# A nanobody against a bacterial stress-response A/B barrel domain-containing protein

Target sequence: MIHHLKLIHLKPGLPAQTVEEVMVESRIRILKIQDVLSLACGKKIPGKEETPHDLFLALEFENSLKRTAAFDHPLYQQFEAQVLKPNAQKIEVLEFEMDPGKDVRFS

Starting nanobody, numbered sequentially along the chain: EVQLVESGGGLVQPGGSLRLSCAASGFLSSRYVTAWFRQAPGKEREGVSGISSTSGSTYYADSVKGRFTISSDNAKNTVYLQMNSLRPEDTAVYYCARVVFPPVVSLRPSEYFYWGKGTLVTVSS

Folding the sequences together gives this model.
Amino acid sequence: MIHHLKLIHLKPGLPAQTVEEVMVESRIRILKIQDVLSLACGKKIPGKEETPHDLFLALEFENSLKRTAAFDHPLYQQFEAQVLKPNAQKIEVLEFEMDPGKDVRFS
Amino acid sequence: EVQLVESGGGLVQPGGSLRLSCAASGFLSSRYVTAWFRQAPGKEREGVSGISSTSGSTYYADSVKGRFTISSDNAKNTVYLQMNSLRPEDTAVYYCARVVFPPVVSLRPSEYFYWGKGTLVTVSS
């Protein structure tokens, strides 16, 4: 299983609600891409100046083939052009391999 | 929860007028483009007119310039299409569409993510 993490720093001067708008639009659009197993979004905790990122997107894929197919999908390319490009100043991408069923779930 | 609802379609004689409304609900963004598309039977969906929420910039297909006027009432979350001097070739299902964030108006259907169900306009003698 592949975890793909986008750490996003928004452009300066955008409306205050932009973080919430990007997260909502991400959920709506990314869930239409069949090779994406899951999406999680989160925003910076207020008052945490040590992190430059305003939000993150975390996508899960079954394997590298499905990840590549998802990012080549027209809906994903549209999402990048219409949601990320207008709002993001910088995006840091981190990818990790996971062993399903070995992790502890918080309740 | 996110909706675009068209209204105002109907039957009208050539040379007549209609006003279409597109009511939007459930959208969080104040930055969007709203556009009208139409599809006649057996034809591909084509762009008619569009308007930006931020700049107020408008765009019209050549076939409707001077006859159609797009406008918005942002307080009511409603976009209007005033159609004057209607012709039989204007007969189509008219769709309202929206895309969030882009500041530039486009008449390409592939650039729109949100769509209404359409309202029928028939121009006939």
């Amino acid at each position: 299983m592949i975890h793909h993490l986008k750490l996003i720093h928004l452009k300066p001067g955008l409306p205050a609600q932009t973080v919430e708008e990007v997260m909502v639009e991400s959920r709506i659009r990314i869930l239409k891409i069949q090779d994406v197993l899951s999406l999680a979004c989160g925003k910076k905790i207020p008052g945490k100046e040590e992190t430059p990122h305003d939000l993150f997107l975390a996508l899960e894929f079954e394997n590298s083939l499905k990840r590549t197919a998802a990012f080549d999908h027209p809906l994903y390319q549209q999402f990048e052009a219409q949601v990320l490009k207008p709002n993001a100043q910088k995006i840091e991408v981190l990818e990790f391999e996971m062993d399903p069923g070995k992790d502890v779930r918080f309740s | 929860e996110v909706q675009l609802v068209e209204s105002g379609g109907g039957l009208v004689q050539p040379g007549g007028s209609l006003r279409l409304s597109c009511a939007a609900s459930g959208f969080l963004s104040s930055r969007y483009v709203t556009a009208w598309f139409r599809q006649a039977p057996g034809k591909e969906r084509e762009g008619v007119s569009g308007i930006s929420s931020t700049s107020g910039s408008t765009y019209y297909a050549d076939s409707v310039k001077g006859r159609f006027t797009i406008s918005s009432d942002n307080a009511k979350n409603t976009v209007y299409l005033q159609m004057n001097s209607l012709r039989p070739e204007d007969t189509a299902v008219y769709y309202c569409a929206r895309v969030v964030f882009p500041p530039v108006v486009s008449l390409r259907p592939s650039e729109y993510f949100y769509w209404g169900k359409g309202t029928l306009v028939t121009v006939s003698s």

All structures and outcomes here are computed predictions, not laboratory measurements.

## CDR1 and the core of CDR3

Problem: Binder R31, in CDR1, hydrogen-bonds to target N87. What does R31I do to the starting design, our first baseline?

Solution: It is predicted to weaken binding, and the model cannot place the variant reliably. Isoleucine has no polar group, so losing the bond to N87 is a likely cause.

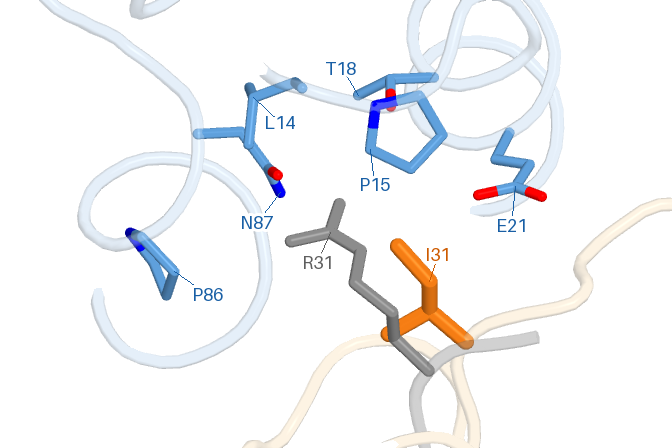
R31I near target P15, E21 and N87, with the old side chain gray, the new one orange and target residues blue. In every panel, a dashed line is a polar contact in that particular model; the description keeps to bonds found in a majority of the models.

Problem: In CDR3, binder V99 rests on target Q82, F101 contacts target E21, V22, E25, V83, P86 and N87, and Y114 hydrogen-bonds to target E25. How does V99A+F101W+Y114F fare?

Solution: The variant is a poorer predicted binder, with no dependable pose. Alanine offers less surface, tryptophan may crowd its site, and phenylalanine lacks tyrosine's hydroxyl. Any of these could be responsible.

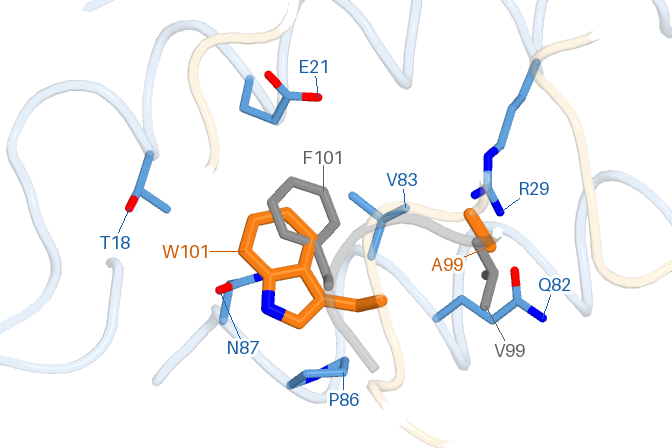
F101W and V99A near target E21, Q82, V83 and P86.

Problem: Binder L28 lies against target V24, F101 spans target E21 and V83, and Y114 bonds to target E25. What follows from L28S+F101M+Y114W?

Solution: These mutations are expected to hurt, and the placement becomes uncertain. A greasy contact, a rigid ring and a tyrosine hydroxyl disappear together, so their costs cannot be separated.

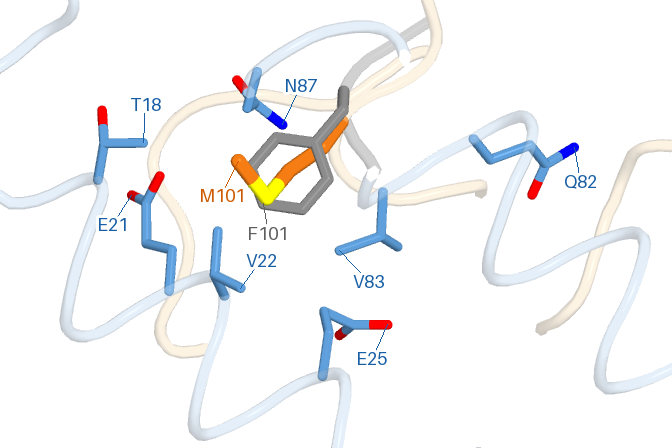
F101M near target V22, E25 and V83.

Problem: The ring of binder F101 touches target V22 and V83 as well as E21 and E25. What about F101E alone?

Solution: By the model, this variant is less likely to bind, and no clear pose emerges. A negative charge probably suits neither the nonpolar valines nor the neighboring glutamates.

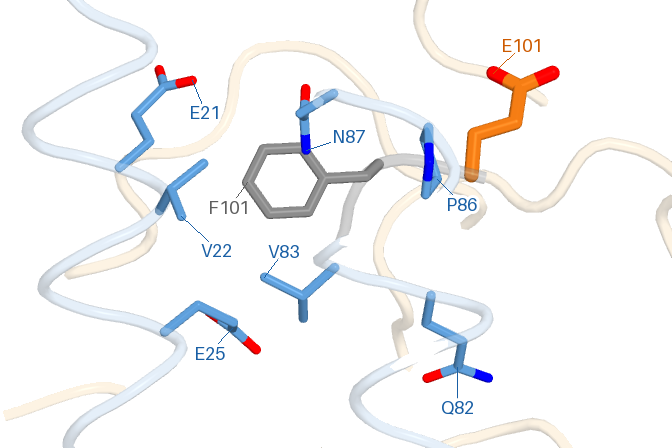
F101E overlaid on the baseline's pose, near target E21, V22, E25 and V83.

Problem: Binder P102 has no lasting contact with the target. What happens with P102I?

Solution: It is predicted to strengthen binding greatly and becomes the baseline. I102 settles against target Q82, and binder S29 gains a hydrogen bond to target E21. The branched side chain adds contact surface, and removing proline may also let the loop sit more comfortably.

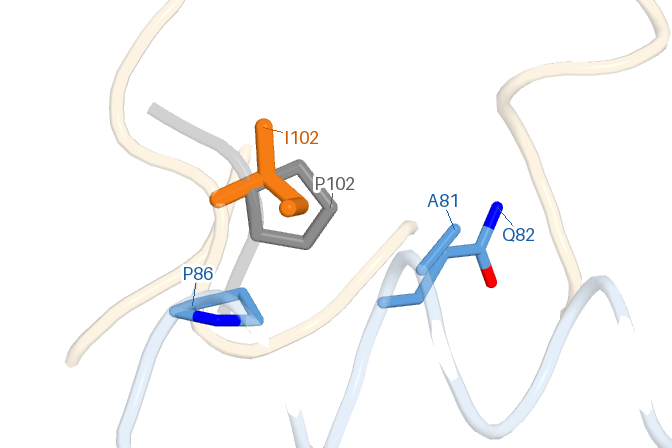
P102I near target A81, Q82 and P86.

## CDR3 along the target's helices

Problem: Binder L28 touches target V24, V100 touches target E25, and Y112 makes a backbone hydrogen bond with target Q78. How does L28I+V100I+Y112L compare?

Solution: It is a much poorer predicted binder, without a trustworthy pose. The changes look conservative and a backbone bond need not depend on the side chain, so the contacts do not explain the size of the loss.

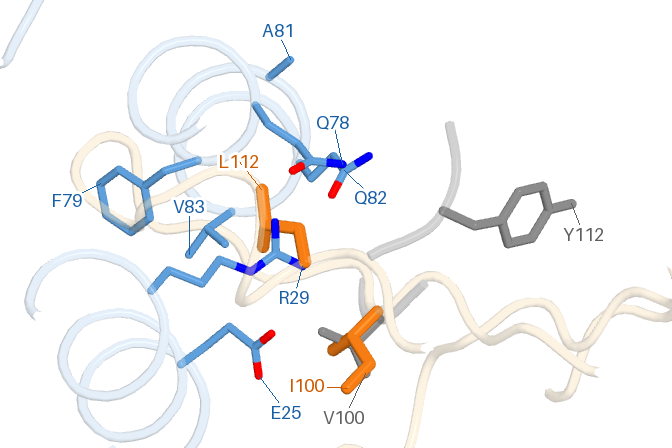
Y112L and V100I overlaid on the baseline's pose, near target E25, Q78 and Q82.

Problem: Binder F113 leans on target R29 and K32. What does F113R do?

Solution: It is expected to reduce affinity sharply, leaving the docking unresolved. A ring can lie along the hydrocarbon stems of these positively charged residues, whereas arginine probably repels them.

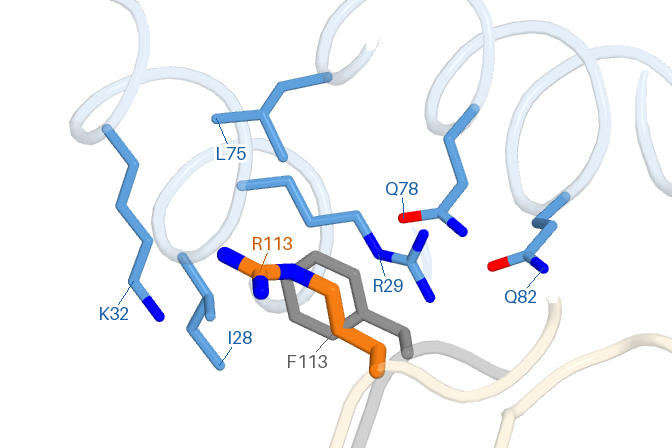
F113R near target I28, R29 and K32.

Problem: Binder S29 bonds to target E21, V100 meets target E25, and F101 touches both. What comes of S29R+V100W+F101D?

Solution: The model finds binding far less likely and settles on no pose. Aspartate at 101 recalls the unfavorable glutamate there, though the added bulk at 29 and 100 could also contribute.

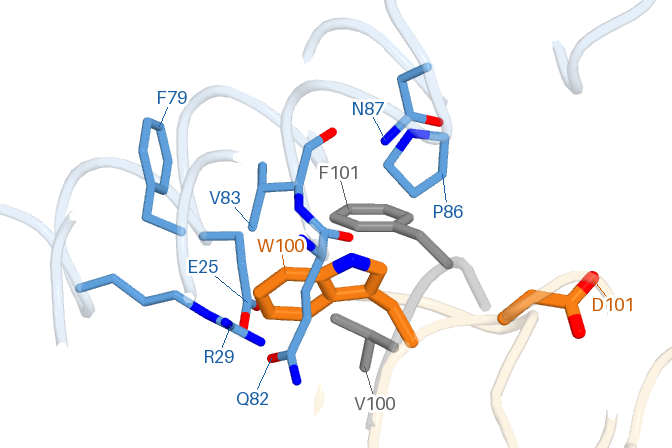
F101D and V100W overlaid on the baseline's pose, near target E25, R29 and V83.

Problem: Binder F101 reaches from target E21, V22 and E25 across to V83, P86 and N87. What is the effect of F101L?

Solution: Leucine is expected to hurt. It keeps target E21, V22 and E25 and makes a backbone hydrogen bond with N87, while binder S30 gains one with E21. The contacts with target V83 and P86 vanish, suggesting that a smaller hydrophobe cannot span the site.

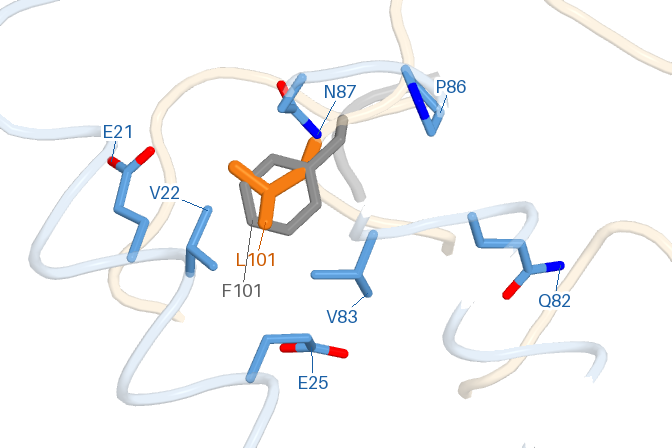
F101L near target E21, V22, V83 and P86.

Problem: Binder Y114 both rests on and hydrogen-bonds to target E25. How does Y114N fare?

Solution: It is predicted to weaken binding. N114 loses steady contact, probably because it is too short. Elsewhere, binder E1 meets target I28 and binder F27 meets target E21 and V24, but binder L28 leaves V24 and the bond from binder S29 to E21 breaks.

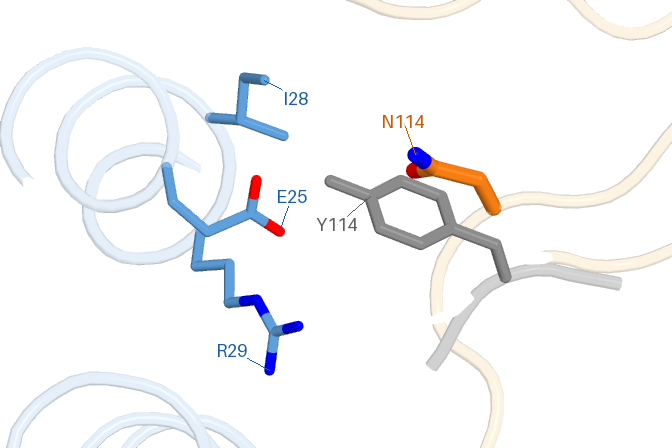
Y114N near target E25, I28 and R29.

## CDR1 and the surface around target E21 and E25

Problem: Binder F27 and R108 make no steady target contact, and S110 only grazes target Q78 and Q82. What does F27Y+R108N+S110E do?

Solution: The variant is a better predicted binder, and all three mutations enter the baseline. Y27 lies on target E21 and V24, binder L28 leaves V24, and binder E1 meets target I28. N108 stays clear and E110 remains marginal. Tyrosine is the most visible contributor, but its effect is not isolated.

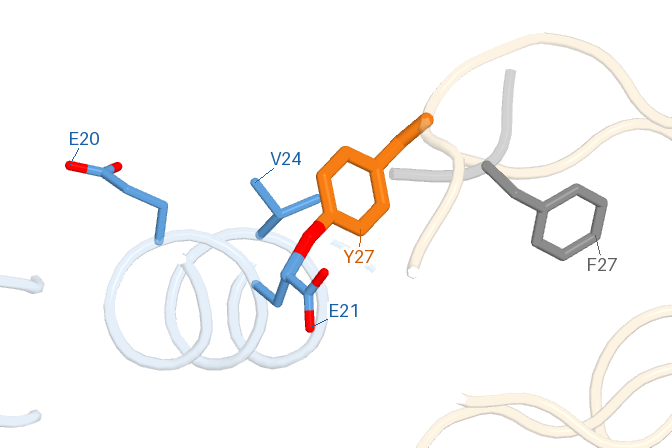
F27Y near target E20, E21 and V24.

Problem: Binder Y27 covers target E21 and V24, T34 has no steady contact, and I102 now just brushes target A81, Q82 and P86. What about Y27F+T34S+I102L?

Solution: Together they are expected to reduce affinity. None of the new residues holds a contact. Binder L28 moves onto target E20 and V24 and binder S29 onto E21, while binder V99 loses target Q82 and binder E1 and F113 lose target I28. The hydroxyl at 27 may help seat CDR1, though the other mutations cloud that inference.

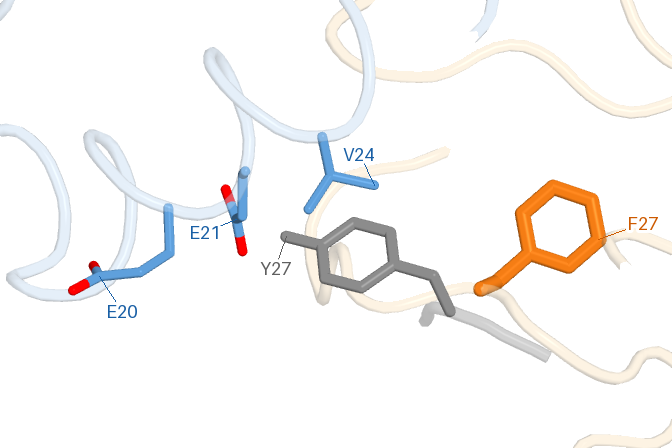
Y27F near target E20, E21 and V24.

Problem: Binder R31 lies along target P15 and bonds to target N87. What follows from R31F?

Solution: Predicted binding weakens greatly. F31 finds no stable partner, although binder S30 gains hydrogen bonds to target E21. As with isoleucine, a nonpolar side chain seems unable to replace arginine's long reach and polar tip.

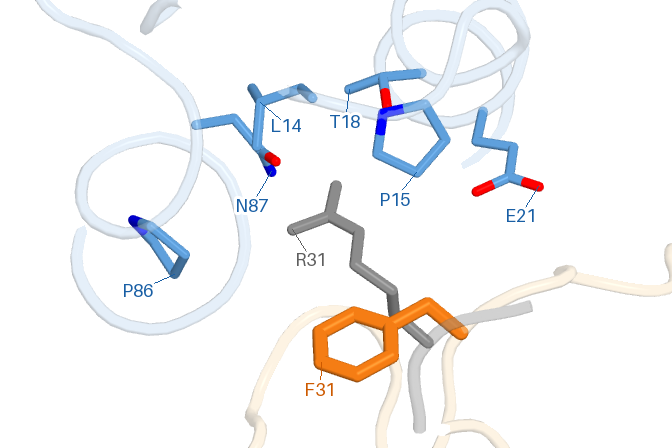
R31F near target P15, P86 and N87.

Problem: Binder V100 sits against target E25. What happens with V100H?

Solution: It is expected to enhance affinity and joins the baseline. H100 keeps the contact and adds a hydrogen bond to E25, while binder Y27 gains one to the backbone of target E21. Binder F101 loses target V22, and binder F113 loses target I28. Giving the carboxylate a polar partner probably outweighs those losses.

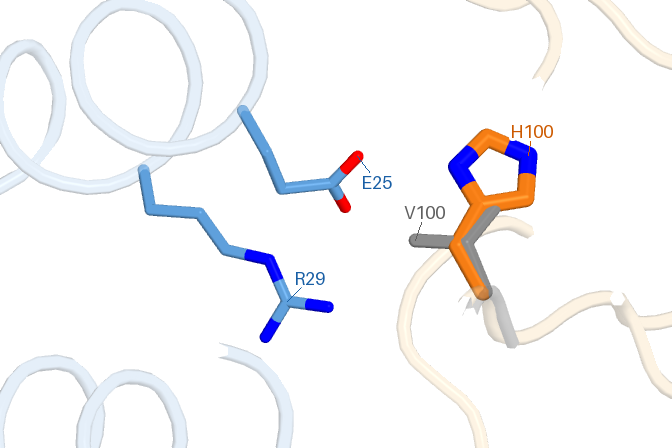
V100H near target E25 and R29.

Problem: Binder Y27 bonds to target E25 and the E21 backbone and touches target V24 and I28. H100 also bonds to E25, while P103 has no steady contact. How does Y27F+H100L+P103D compare?

Solution: By the model, binding is much less likely, and the pose is unreliable. Removing hydrogen-bond donors around E25 is a plausible cause, but replacing proline with an acid may also disturb CDR3.

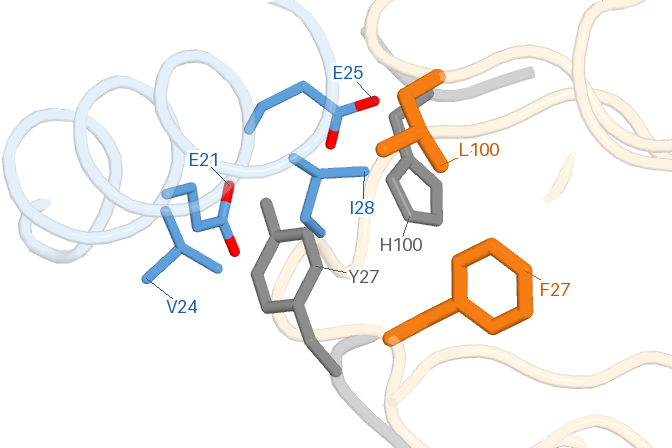
Y27F and H100L overlaid on the baseline's pose, near target E21, V24 and E25.

## CDR3 and its CDR1 neighbors

Problem: With H100 beside it, binder F101 contacts target E21, E25, V83, P86 and N87. What does F101L do in this setting?

Solution: The variant is a far poorer predicted binder. L101 touches target E21, V22 and E25 and makes a backbone bond with N87, but again misses V83 and P86. New hydrogen bonds from binder S30 to target Q17 and E21 apparently cannot compensate.

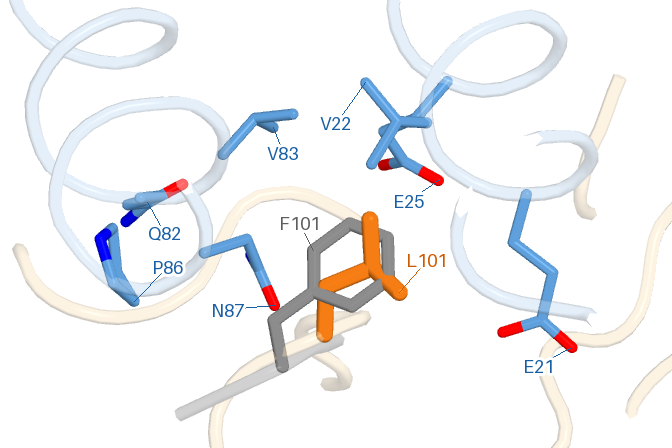
F101L near target E21, E25, V83 and P86.

Problem: Binder E111 makes a backbone hydrogen bond with target Q82. What is the effect of E111S?

Solution: Predicted binding is essentially unchanged, and the baseline keeps E111. Serine makes the same backbone bond, so the side chain probably matters little.

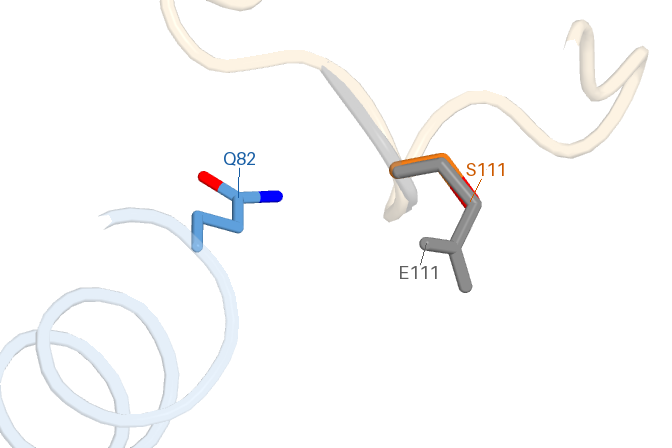
E111S near target Q82.

Problem: Binder F101 bridges target E21 and E25 to V83, P86 and N87. How does F101N fare?

Solution: It is expected to hurt badly, and the model offers no firm placement. Asparagine is neutral, which suggests that avoiding negative charge is not enough and the site needs a broad nonpolar face.

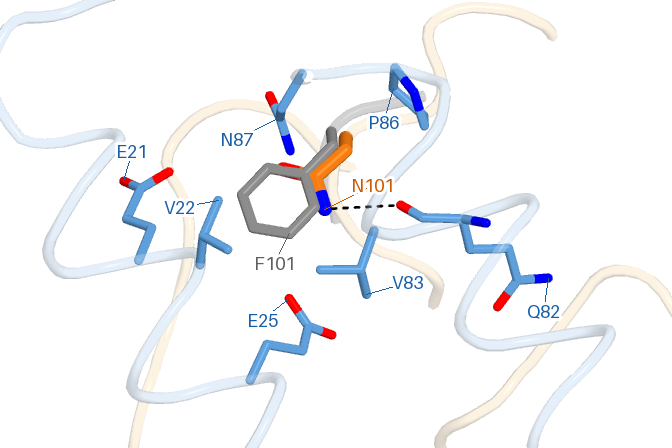
F101N near target E21, E25, V83 and P86.

Problem: Binder Y27 bonds to target E21 and E25, S30 skims target E21, and F113 rests on target R29 and K32. What comes of Y27R+S30T+F113I?

Solution: The combination is predicted to weaken binding. Binder R27 retains only target V24, T30 barely reaches target P15, Q17 and E21, and I113 retains only target R29. Binder E111 gains a hydrogen bond to target Q82, but binder V99 loses Q82 and binder R31 loses target P15. Both lost rings may contribute.

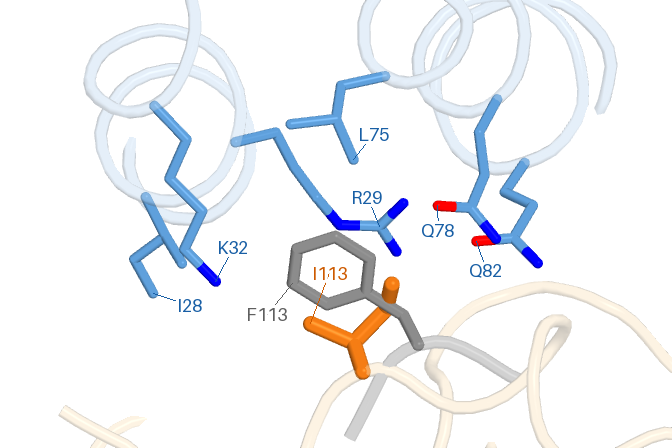
F113I near target I28, R29 and K32.

## What the target wants from a binder

The best design carries F27Y+V100H+P102I+R108N+S110E. It is a far better predicted binder than the start, and its interface is modelled with confidence.

Its sequence: EVQLVESGGGLVQPGGSLRLSCAASGYLSSRYVTAWFRQAPGKEREGVSGISSTSGSTYYADSVKGRFTISSDNAKNTVYLQMNSLRPEDTAVYYCARVHFIPVVSLNPEEYFYWGKGTLVTVSS

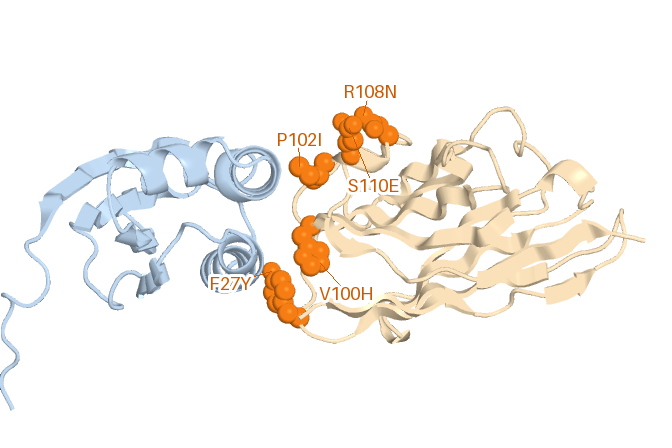
The whole final complex, with the target pale blue, the binder pale orange and side chains that differ from the start as orange spheres.

The predictions favor hydrogen-bond donors that also lie flat against the target's acidic helix. Binder Y27, H100 and Y114 converge on target E25, while Y27 and S29 bond to target E21. Binder R31 supplies a long polar link to target N87.

They also favor phenylalanine at binder 101, reaching target V83 and P86, and at 113, lying on target R29 and K32. Around target Q82, they prefer isoleucine to proline at 102, alongside binder V99 and a backbone bond from 111, where serine serves as well as glutamate. The separate value of N108 and E110 is unknown.

By the model, the changes to avoid are acidic, small polar or smaller aliphatic residues at binder 101, positive charge at 113, nonpolar replacements at 31, and a short side chain at 114.